Engineer: The target is a cupin type-2 domain-containing protein from Halothiobacillus diazotrophicus: MPDRQSYLNHRMEAETIDHGNGIIERCLMVPERHAITHCRLTELVIEPDRIANWPEGATDSERIWHVIDGAGLMTRDTDQFAIVPGDVIHIARGIAHQVHSRGQRPLQLLCVTCPTGDQPAAPSASSPN

The starting antibody Fv, with its heavy (HC) and light (LC) chains each numbered sequentially, is: VH: EVKLLESGPGLVAPSESLSITCTISGFSVTGAIISWIRQPPGKGLEWLGVIIGEDQKFFNSLFKSRLSITRDNSKSQVFLEMDSLQTDDTAMYYCAKEDEETYALYWGQGTSVTVSS VL: EIVMTQSPKFMSTSIGDRVNITCKATQNVRNLLTWYQQKPGQSPQALIFLADKRDTGVPARFTGSGSGTDFTLTINNVKSEDLADYFCLQFSYVQQTFGSGTKLEIK

In silico complex, binder last:
Amino acid sequence: MPDRQSYLNHRMEAETIDHGNGIIERCLMVPERHAITHCRLTELVIEPDRIANWPEGATDSERIWHVIDGAGLMTRDTDQFAIVPGDVIHIARGIAHQVHSRGQRPLQLLCVTCPTGDQPAAPSASSPN
Amino acid sequence: EVKLLESGPGLVAPSESLSITCTISGFSVTGAIISWIRQPPGKGLEWLGVIIGEDQKFFNSLFKSRLSITRDNSKSQVFLEMDSLQTDDTAMYYCAKEDEETYALYWGQGTSVTVSS
Amino acid sequence: EIVMTQSPKFMSTSIGDRVNITCKATQNVRNLLTWYQQKPGQSPQALIFLADKRDTGVPARFTGSGSGTDFTLTINNVKSEDLADYFCLQFSYVQQTFGSGTKLEIK
């Protein structure tokens, strides 16, 4: 019987990586522990007034952030903008990015990290678009 | 209860500097987002800048070279400094706190600054 | 810089009327827009946050709508206490900008 924990997890039960400086990451669905094969799904939690910084970006991956709770001020390359719950941000590979958790609640991000090849993945054919 | 109270010099001579203090109560200044805004007489509002967290500050590009924003967490105070004042810098000056849920600004009462020789 | 253009600049209306005030942005600001009311001699006070949500204590006759670049504040059943200046603020970008303002007068 397949282990249910390979395809079902809960954020409060997820393996947690403490990056220091008030930044933690929960491994929601990751290839090392779950049935997912190409992408990583993590939750990034940044304590109030803390800054998470990727000055060189992700070398071989692209990211999507979905803001679940809290607020931030984001720098993506040279563009600076506010992020609030419901925002979705794409970060191409190698793009420097930074986020400042603003306010007095933690910034909670759902983070999808997918490897990139030499060419963009073709859109999946789905109905309806 | 959130309160912000601005205090400044009232009258400033041209070419001199302005210093305004925003005194805060009812919330922690640590981690708060505090903006400075001014309103020239009979005119609209001009956003001057913001202090976010410990070190991040952003300024209106038109005023950036003349502005400084600092804070003192132990005194619950935020400070606006502006250099090289001219008569068109005459305005009501406000500090404001951004709400965590609504992102709306809660404004102080303002302090009037007149630049005149 | 994002320019926020309000219309009308001035409006004279009667008690009981319906008033629309618009704010147009030069770039998409999502719904990150707040409407403020400034009564004579007072500091601004928030009316509508996130484009369409009333702040605590704001009467139901105030409503906000729009997203992206076009926003409207509607005042239904105008009352004498609505004599004020009204303006929007976008905070989608690090440099925030206020709208040009609308002065509402009551006949």

Analyst: All structures and the effects of all substitutions are computed predictions, not measurements.

Engineer: Does HC S28Y + HC E100Y hurt binding?

Analyst: Yes, it is predicted to. In CDR-H3, HC Y100 still rests against target G103 and Q104 but lacks the glutamate's hydrogen bond to the Q104 backbone. In CDR-H1, HC Y28 loses the serine's faint contact with target Q104, and the backbone hydrogen bond from HC E54 to target D49 also goes. The lost bonds may be the cost, and the starting design remains the baseline.

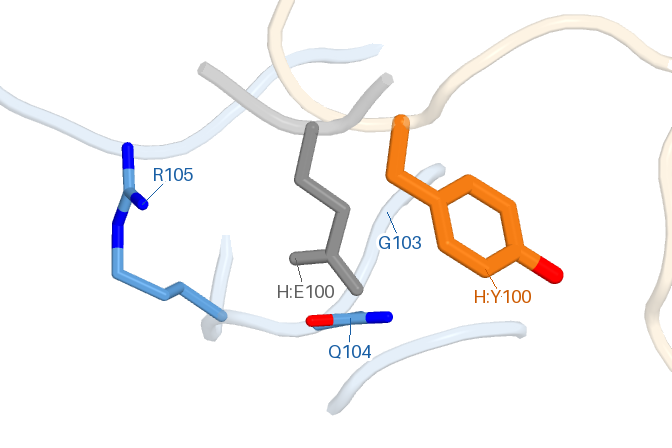
HC E100Y beside target G103, Q104 and R105, with the old side chain gray, the new one orange and the target's residues blue. In every panel, a dashed line is a polar contact in that particular model; the discussion ignores those that don't recur across predictions.

Engineer: What does HC G53Y + LC R30H do to complex formation?

Analyst: It is predicted to be strongly disfavoured. In the baseline, LC R30 in CDR-L1 forms a salt bridge with target D87 and a hydrogen bond to the target A82 backbone, while HC G53 in CDR-H2 grazes target D49 and H100. The candidate cannot be placed reliably. A shorter, mostly neutral histidine may miss the salt bridge, or tyrosine may not fit where glycine sits.

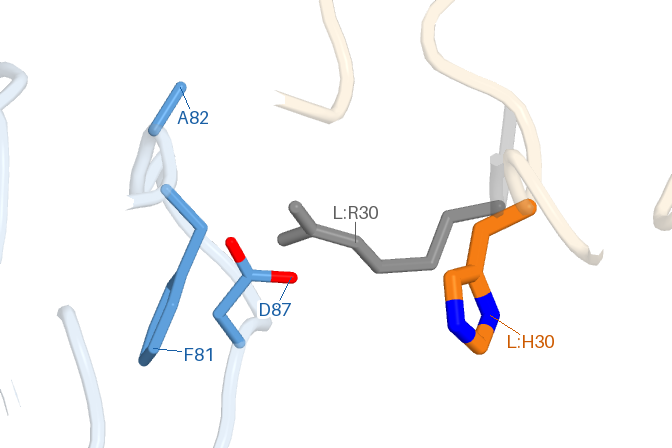
LC R30H laid onto the earlier design's pose, with target F81, A82 and D87.

Engineer: Can HC S28V + HC G31D out-bind the baseline?

Analyst: No, it is expected to fall short. In CDR-H1, HC D31 lies against target Q104, whereas the glycine only brushes target G103, and HC V28 has no lasting contact. These small changes do not explain the decline.

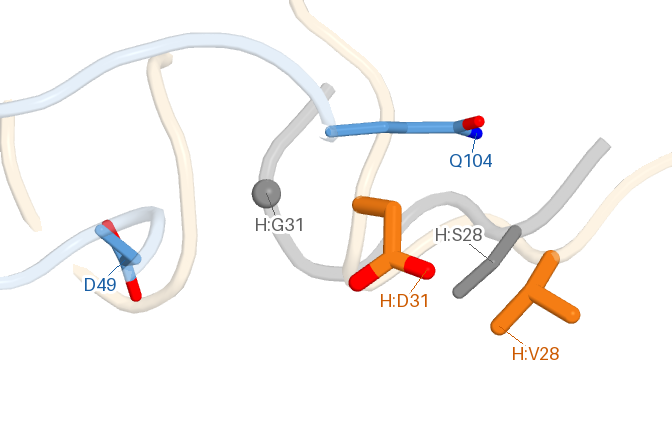
HC G31D and HC S28V with target D49 and Q104.

Engineer: Does HC I33W + LC Y93R weaken binding?

Analyst: No, it is predicted to help, and this candidate becomes the baseline. HC I33 in CDR-H1 reaches only target R102, while the broad tryptophan ring spans L73, H100 and R102. In CDR-L3, LC Y93 merely skims target D79, Q80 and F81, but arginine makes a salt bridge with D79. HC E54 also loses both its hydrogen bond and its like-charge encounter with target D49, and HC Q56 packs less against target H100. Either substitution, or both, could supply the gain.

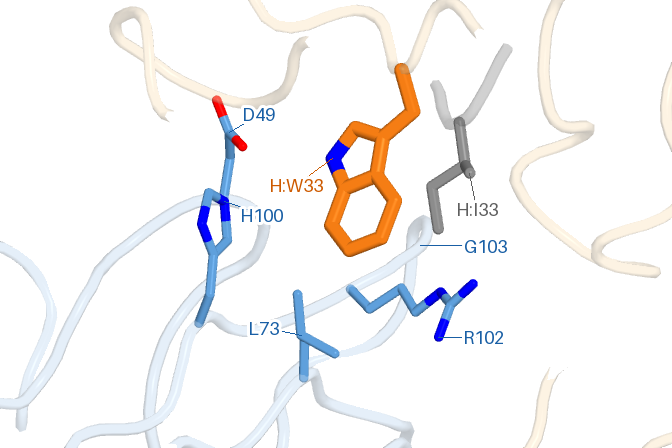
HC I33W with target D49, L73, H100, R102 and G103.

Engineer: Predict the effect of HC W33Y on complex formation.

Analyst: It is predicted to be disfavoured. Tyrosine keeps target H100 and R102 and adds a hydrogen bond to H100, but it no longer reaches target L73. HC Q56 loses its own bond to target H100, while HC Y103 gains contact with target V84. This single substitution suggests that the larger ring's coverage matters.

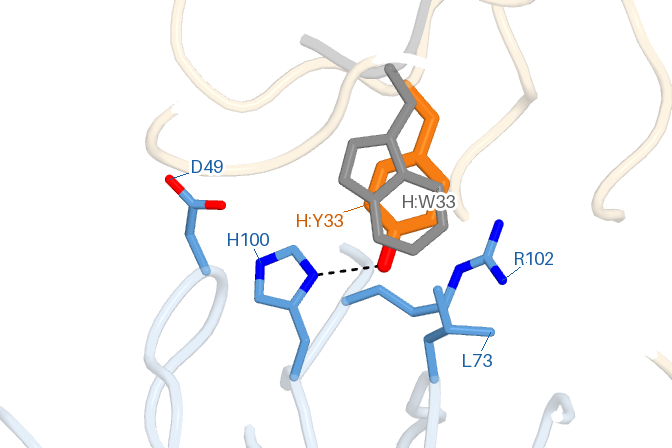
HC W33Y with target D49, L73, H100 and R102.

Engineer: Can HC Q56N + HC E100Y bind better than the baseline?

Analyst: No, the prediction is a tie, so neither is kept. In CDR-H2, the shorter HC N56 gives up the hydrogen bond to target H100. HC Y100 stays against target G103 and Q104 without bonding to Q104. The contacts leave unclear why losing two bonds costs so little here.

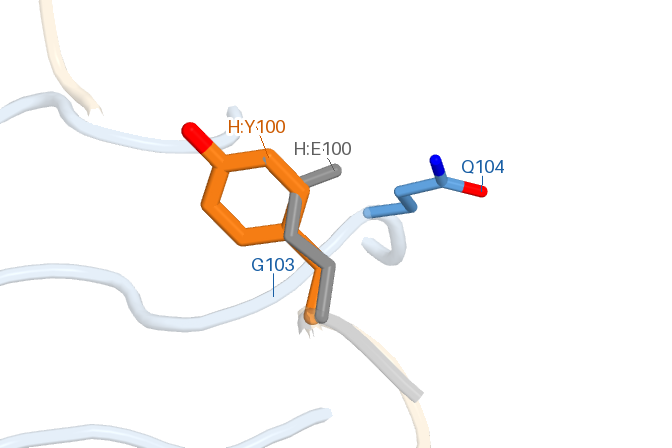
HC E100Y with target G103 and Q104.

Engineer: Does LC R30K hurt binding?

Analyst: No, predicted binding is essentially unchanged, and the baseline keeps arginine. Lysine preserves the salt bridge with target D87 while giving up the packing there and the hydrogen bond to the target A82 backbone. The positive charge therefore seems to be the useful feature.

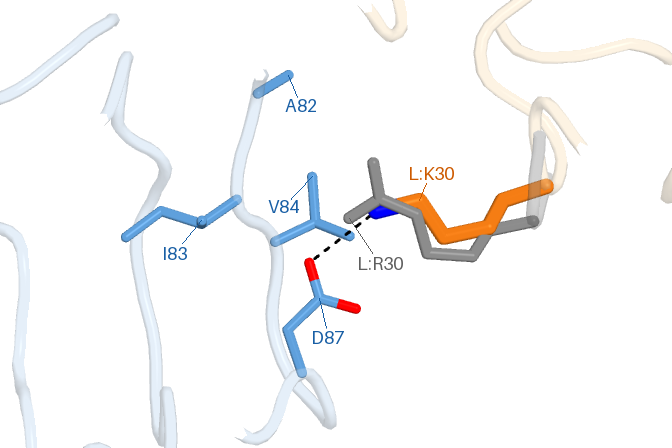
LC R30K with target A82, I83, V84 and D87.

Engineer: How does HC G31N + HC Y103F affect complex formation?

Analyst: It is predicted to be favoured, and both substitutions enter the baseline. HC N31 settles against target D49, which glycine hardly reaches, and a neutral amide can do so without charge repulsion. In CDR-H3, HC F103 keeps the tyrosine's contacts with target A71 and R102, so the hydroxyl looks dispensable. Their contributions cannot be separated.

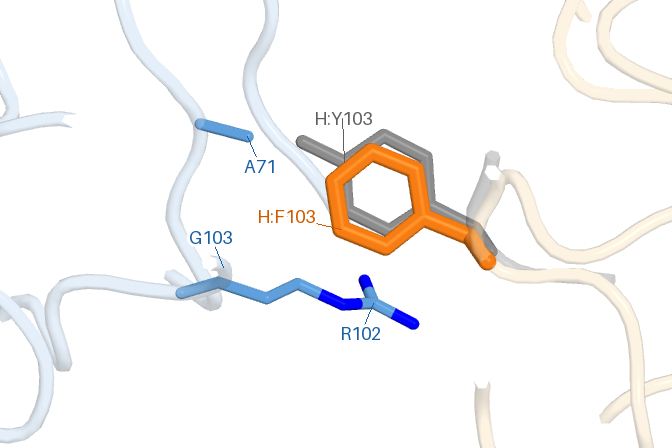
HC Y103F with target A71, R102 and G103.

Engineer: Can LC R30S + LC V94N out-bind that baseline?

Analyst: No, it is predicted to fall far short, with no dependable bound arrangement. Serine has neither the charge nor the length that LC R30 offers target D87. LC V94 in CDR-L3 nestles against target L73 and Q80 and pairs backbones with Q80, and a polar asparagine may suit that leucine poorly. Both explanations are inferences from the baseline's contacts.

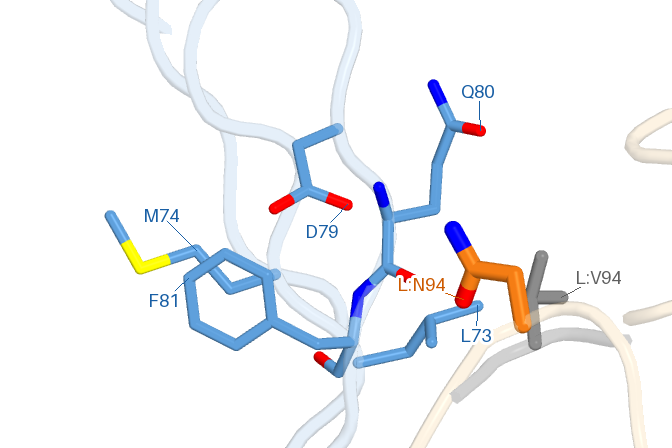
LC V94N laid onto the earlier design's pose, with target L73, D79, Q80 and F81.

Engineer: Does HC Q56L + LC V94I impair binding?

Analyst: Yes, modelled binding is weaker. The nonpolar HC L56 cannot make the glutamine's hydrogen bond to target H100. LC I94 retains all the valine's contacts with target L73 and Q80. The lost bond is an uncertain explanation, because the candidate with HC Q56N loses it too and ties. The extra bulk of LC I94 could also matter.

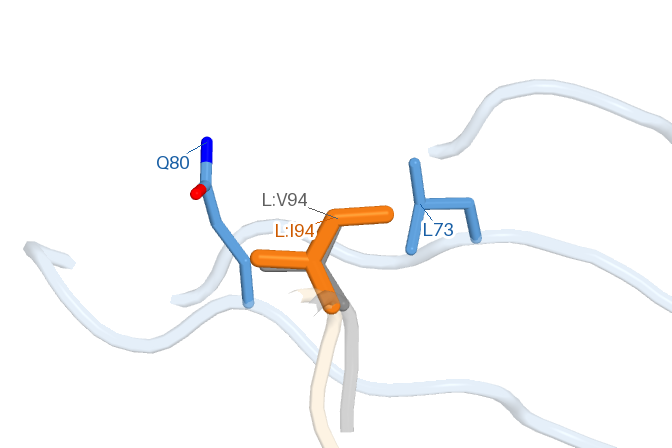
LC V94I with target L73 and Q80.

Engineer: What is the outcome of HC E100K for complex formation?

Analyst: It is predicted to be favoured, and the lysine joins the baseline. HC K100 keeps the packing against target G103 and Q104, bonds backbone to backbone with Q104, and adds a salt bridge with target D49. HC Q56 also gains a hydrogen bond to target Q98. The charge reversal probably helps by giving the target's aspartate a complementary partner.

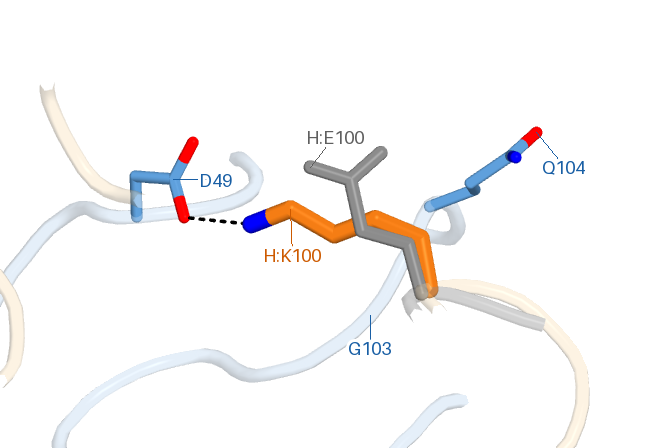
HC E100K with target D49, G103 and Q104.

Engineer: Can HC W33Y + HC F103P beat the baseline?

Analyst: No, predicted binding is far weaker. HC Y33 reaches target L73, H100 and R102 this time, as tryptophan does. HC F103 covers target A71, R102 and G103, whereas proline only grazes R102. HC K100 also lets go of target Q104, and HC F58 of target L73. Proline may reshape CDR-H3 as well as removing an aromatic surface, though HC W33Y is already unfavourable alone.

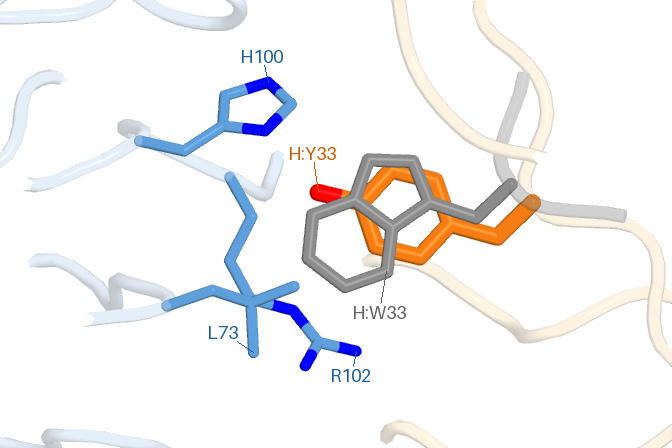
HC W33Y with target L73, H100 and R102.

Engineer: Does HC W33H + LC R93Y hurt binding?

Analyst: Yes, the predicted loss is large. HC H33 holds only target R102, leaving L73 and H100. Returning to LC Y93 trades the salt bridge with target D79 for contact with target F81. Reduced coverage and the missing charge pair may both contribute.

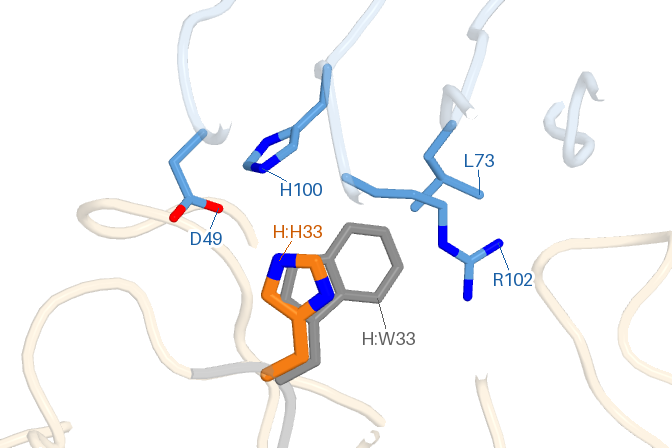
HC W33H with target D49, L73, H100 and R102.

Engineer: Predict how HC K100L + LC R30M changes complex formation.

Analyst: It is expected to be strongly disfavoured, and no trustworthy pose emerges. In the baseline, HC K100 pairs with target D49 and LC R30 with target D87. Leucine and methionine offer nonpolar bulk but no charge, so the loss of those salt bridges is a plausible cause.

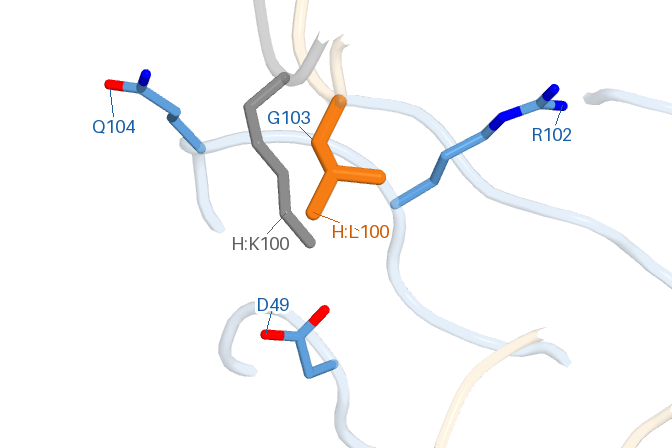
HC K100L laid onto the earlier design's pose, with target D49, R102, G103 and Q104.

Engineer: Can HC W33F + LC R93Y out-bind the baseline?

Analyst: No, it is predicted to fall short. HC F33 keeps target H100 and R102, but both it and HC F58 lose target L73. LC Y93 again meets target F81 instead of pairing with D79. The decline is milder than with HC H33, perhaps because phenylalanine still covers target H100.

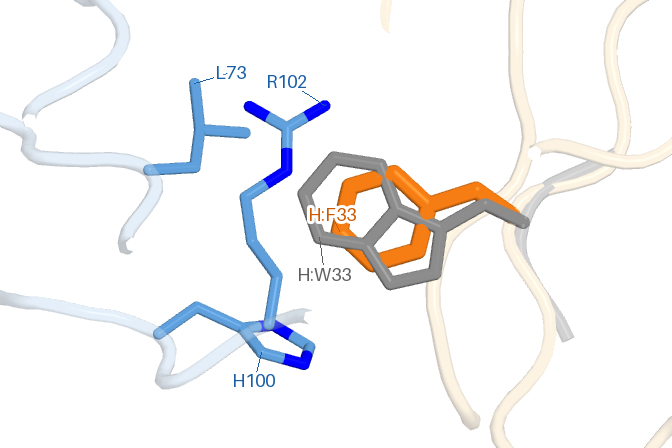
HC W33F with target L73, H100 and R102.

Engineer: Does HC E98Y + HC K100Q weaken binding?

Analyst: Yes, severely, according to the prediction. CDR-H3 loses two salt bridges, HC E98 with target R102 and HC K100 with target D49. HC Y98 makes a backbone hydrogen bond to target R102 instead, and HC Q100 retains only target G103. HC E101 leaves target Q104, and HC F103 exchanges target G103 for A82. Neutral polar groups seem unable to replace the two charges together.

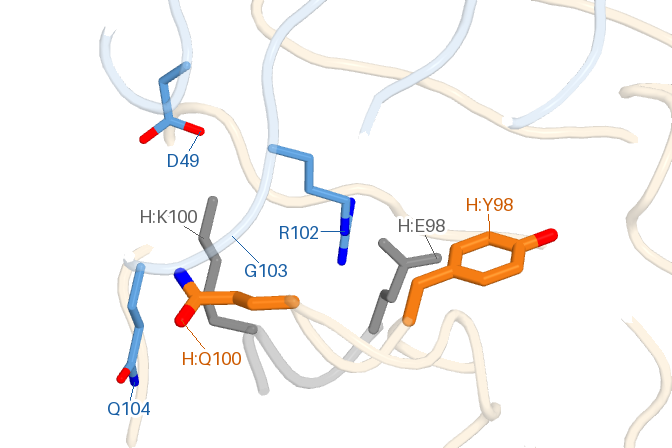
HC K100Q and HC E98Y with target D49, R102, G103 and Q104.

Engineer: What does LC L32F do to complex formation?

Analyst: It is predicted to be strongly disfavoured. LC L32 in CDR-L1 sits against target V84, and phenylalanine adds target A82. However, LC R30 loses its packing against target D87, and HC K100 its backbone bond with target Q104. The larger ring may nudge the partners out of alignment, so that a local gain in contact costs more elsewhere.

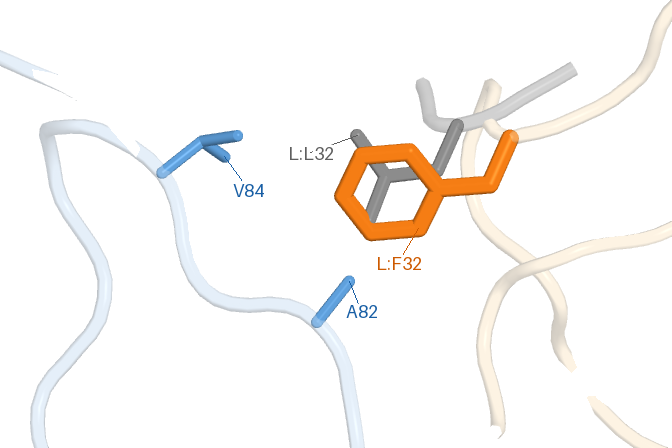
LC L32F with target A82 and V84.

Engineer: Which design is best overall?

Analyst: The one carrying HC G31N + HC I33W + HC E100K + HC Y103F + LC Y93R. It is predicted to bind far better than the start, with a confidently modelled interface: VH: EVKLLESGPGLVAPSESLSITCTISGFSVTNAWISWIRQPPGKGLEWLGVIIGEDQKFFNSLFKSRLSITRDNSKSQVFLEMDSLQTDDTAMYYCAKEDKETFALYWGQGTSVTVSS VL: EIVMTQSPKFMSTSIGDRVNITCKATQNVRNLLTWYQQKPGQSPQALIFLADKRDTGVPARFTGSGSGTDFTLTINNVKSEDLADYFCLQFSRVQQTFGSGTKLEIK

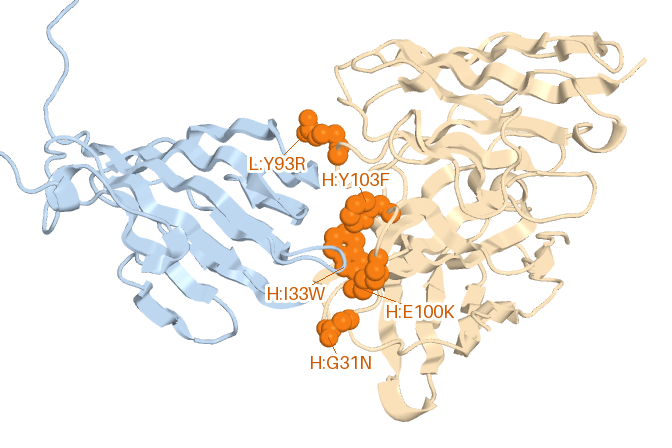
The whole final complex, with the target pale blue, the binder pale orange and side chains that differ from the start as orange spheres.

Engineer: What does this target want from a binder?

Analyst: The predictions favour complementary charges: HC K100 for target D49, LC R93 for target D79, arginine or lysine at LC 30 for target D87, and HC E98 for target R102. The evidence for LC R93 and HC E98 comes only from paired substitutions.

They also favour tryptophan at HC 33 across target L73, H100 and R102, and apparently an aromatic ring at HC 103 against target A71 and R102, along with a neutral HC N31 beside target D49. Modest aliphatic side chains seem to suit LC 32 at target V84 and LC 94 at target L73 and Q80. HC I52, HC F58 and the LC S92 backbone also make contacts, but are never varied.

The predictions argue against a smaller ring at HC 33 and phenylalanine at LC 32. With less certainty about individual positions, they also argue against neutralising the salt bridges, proline at HC 103, bulk at HC 53 and a polar side chain at LC 94.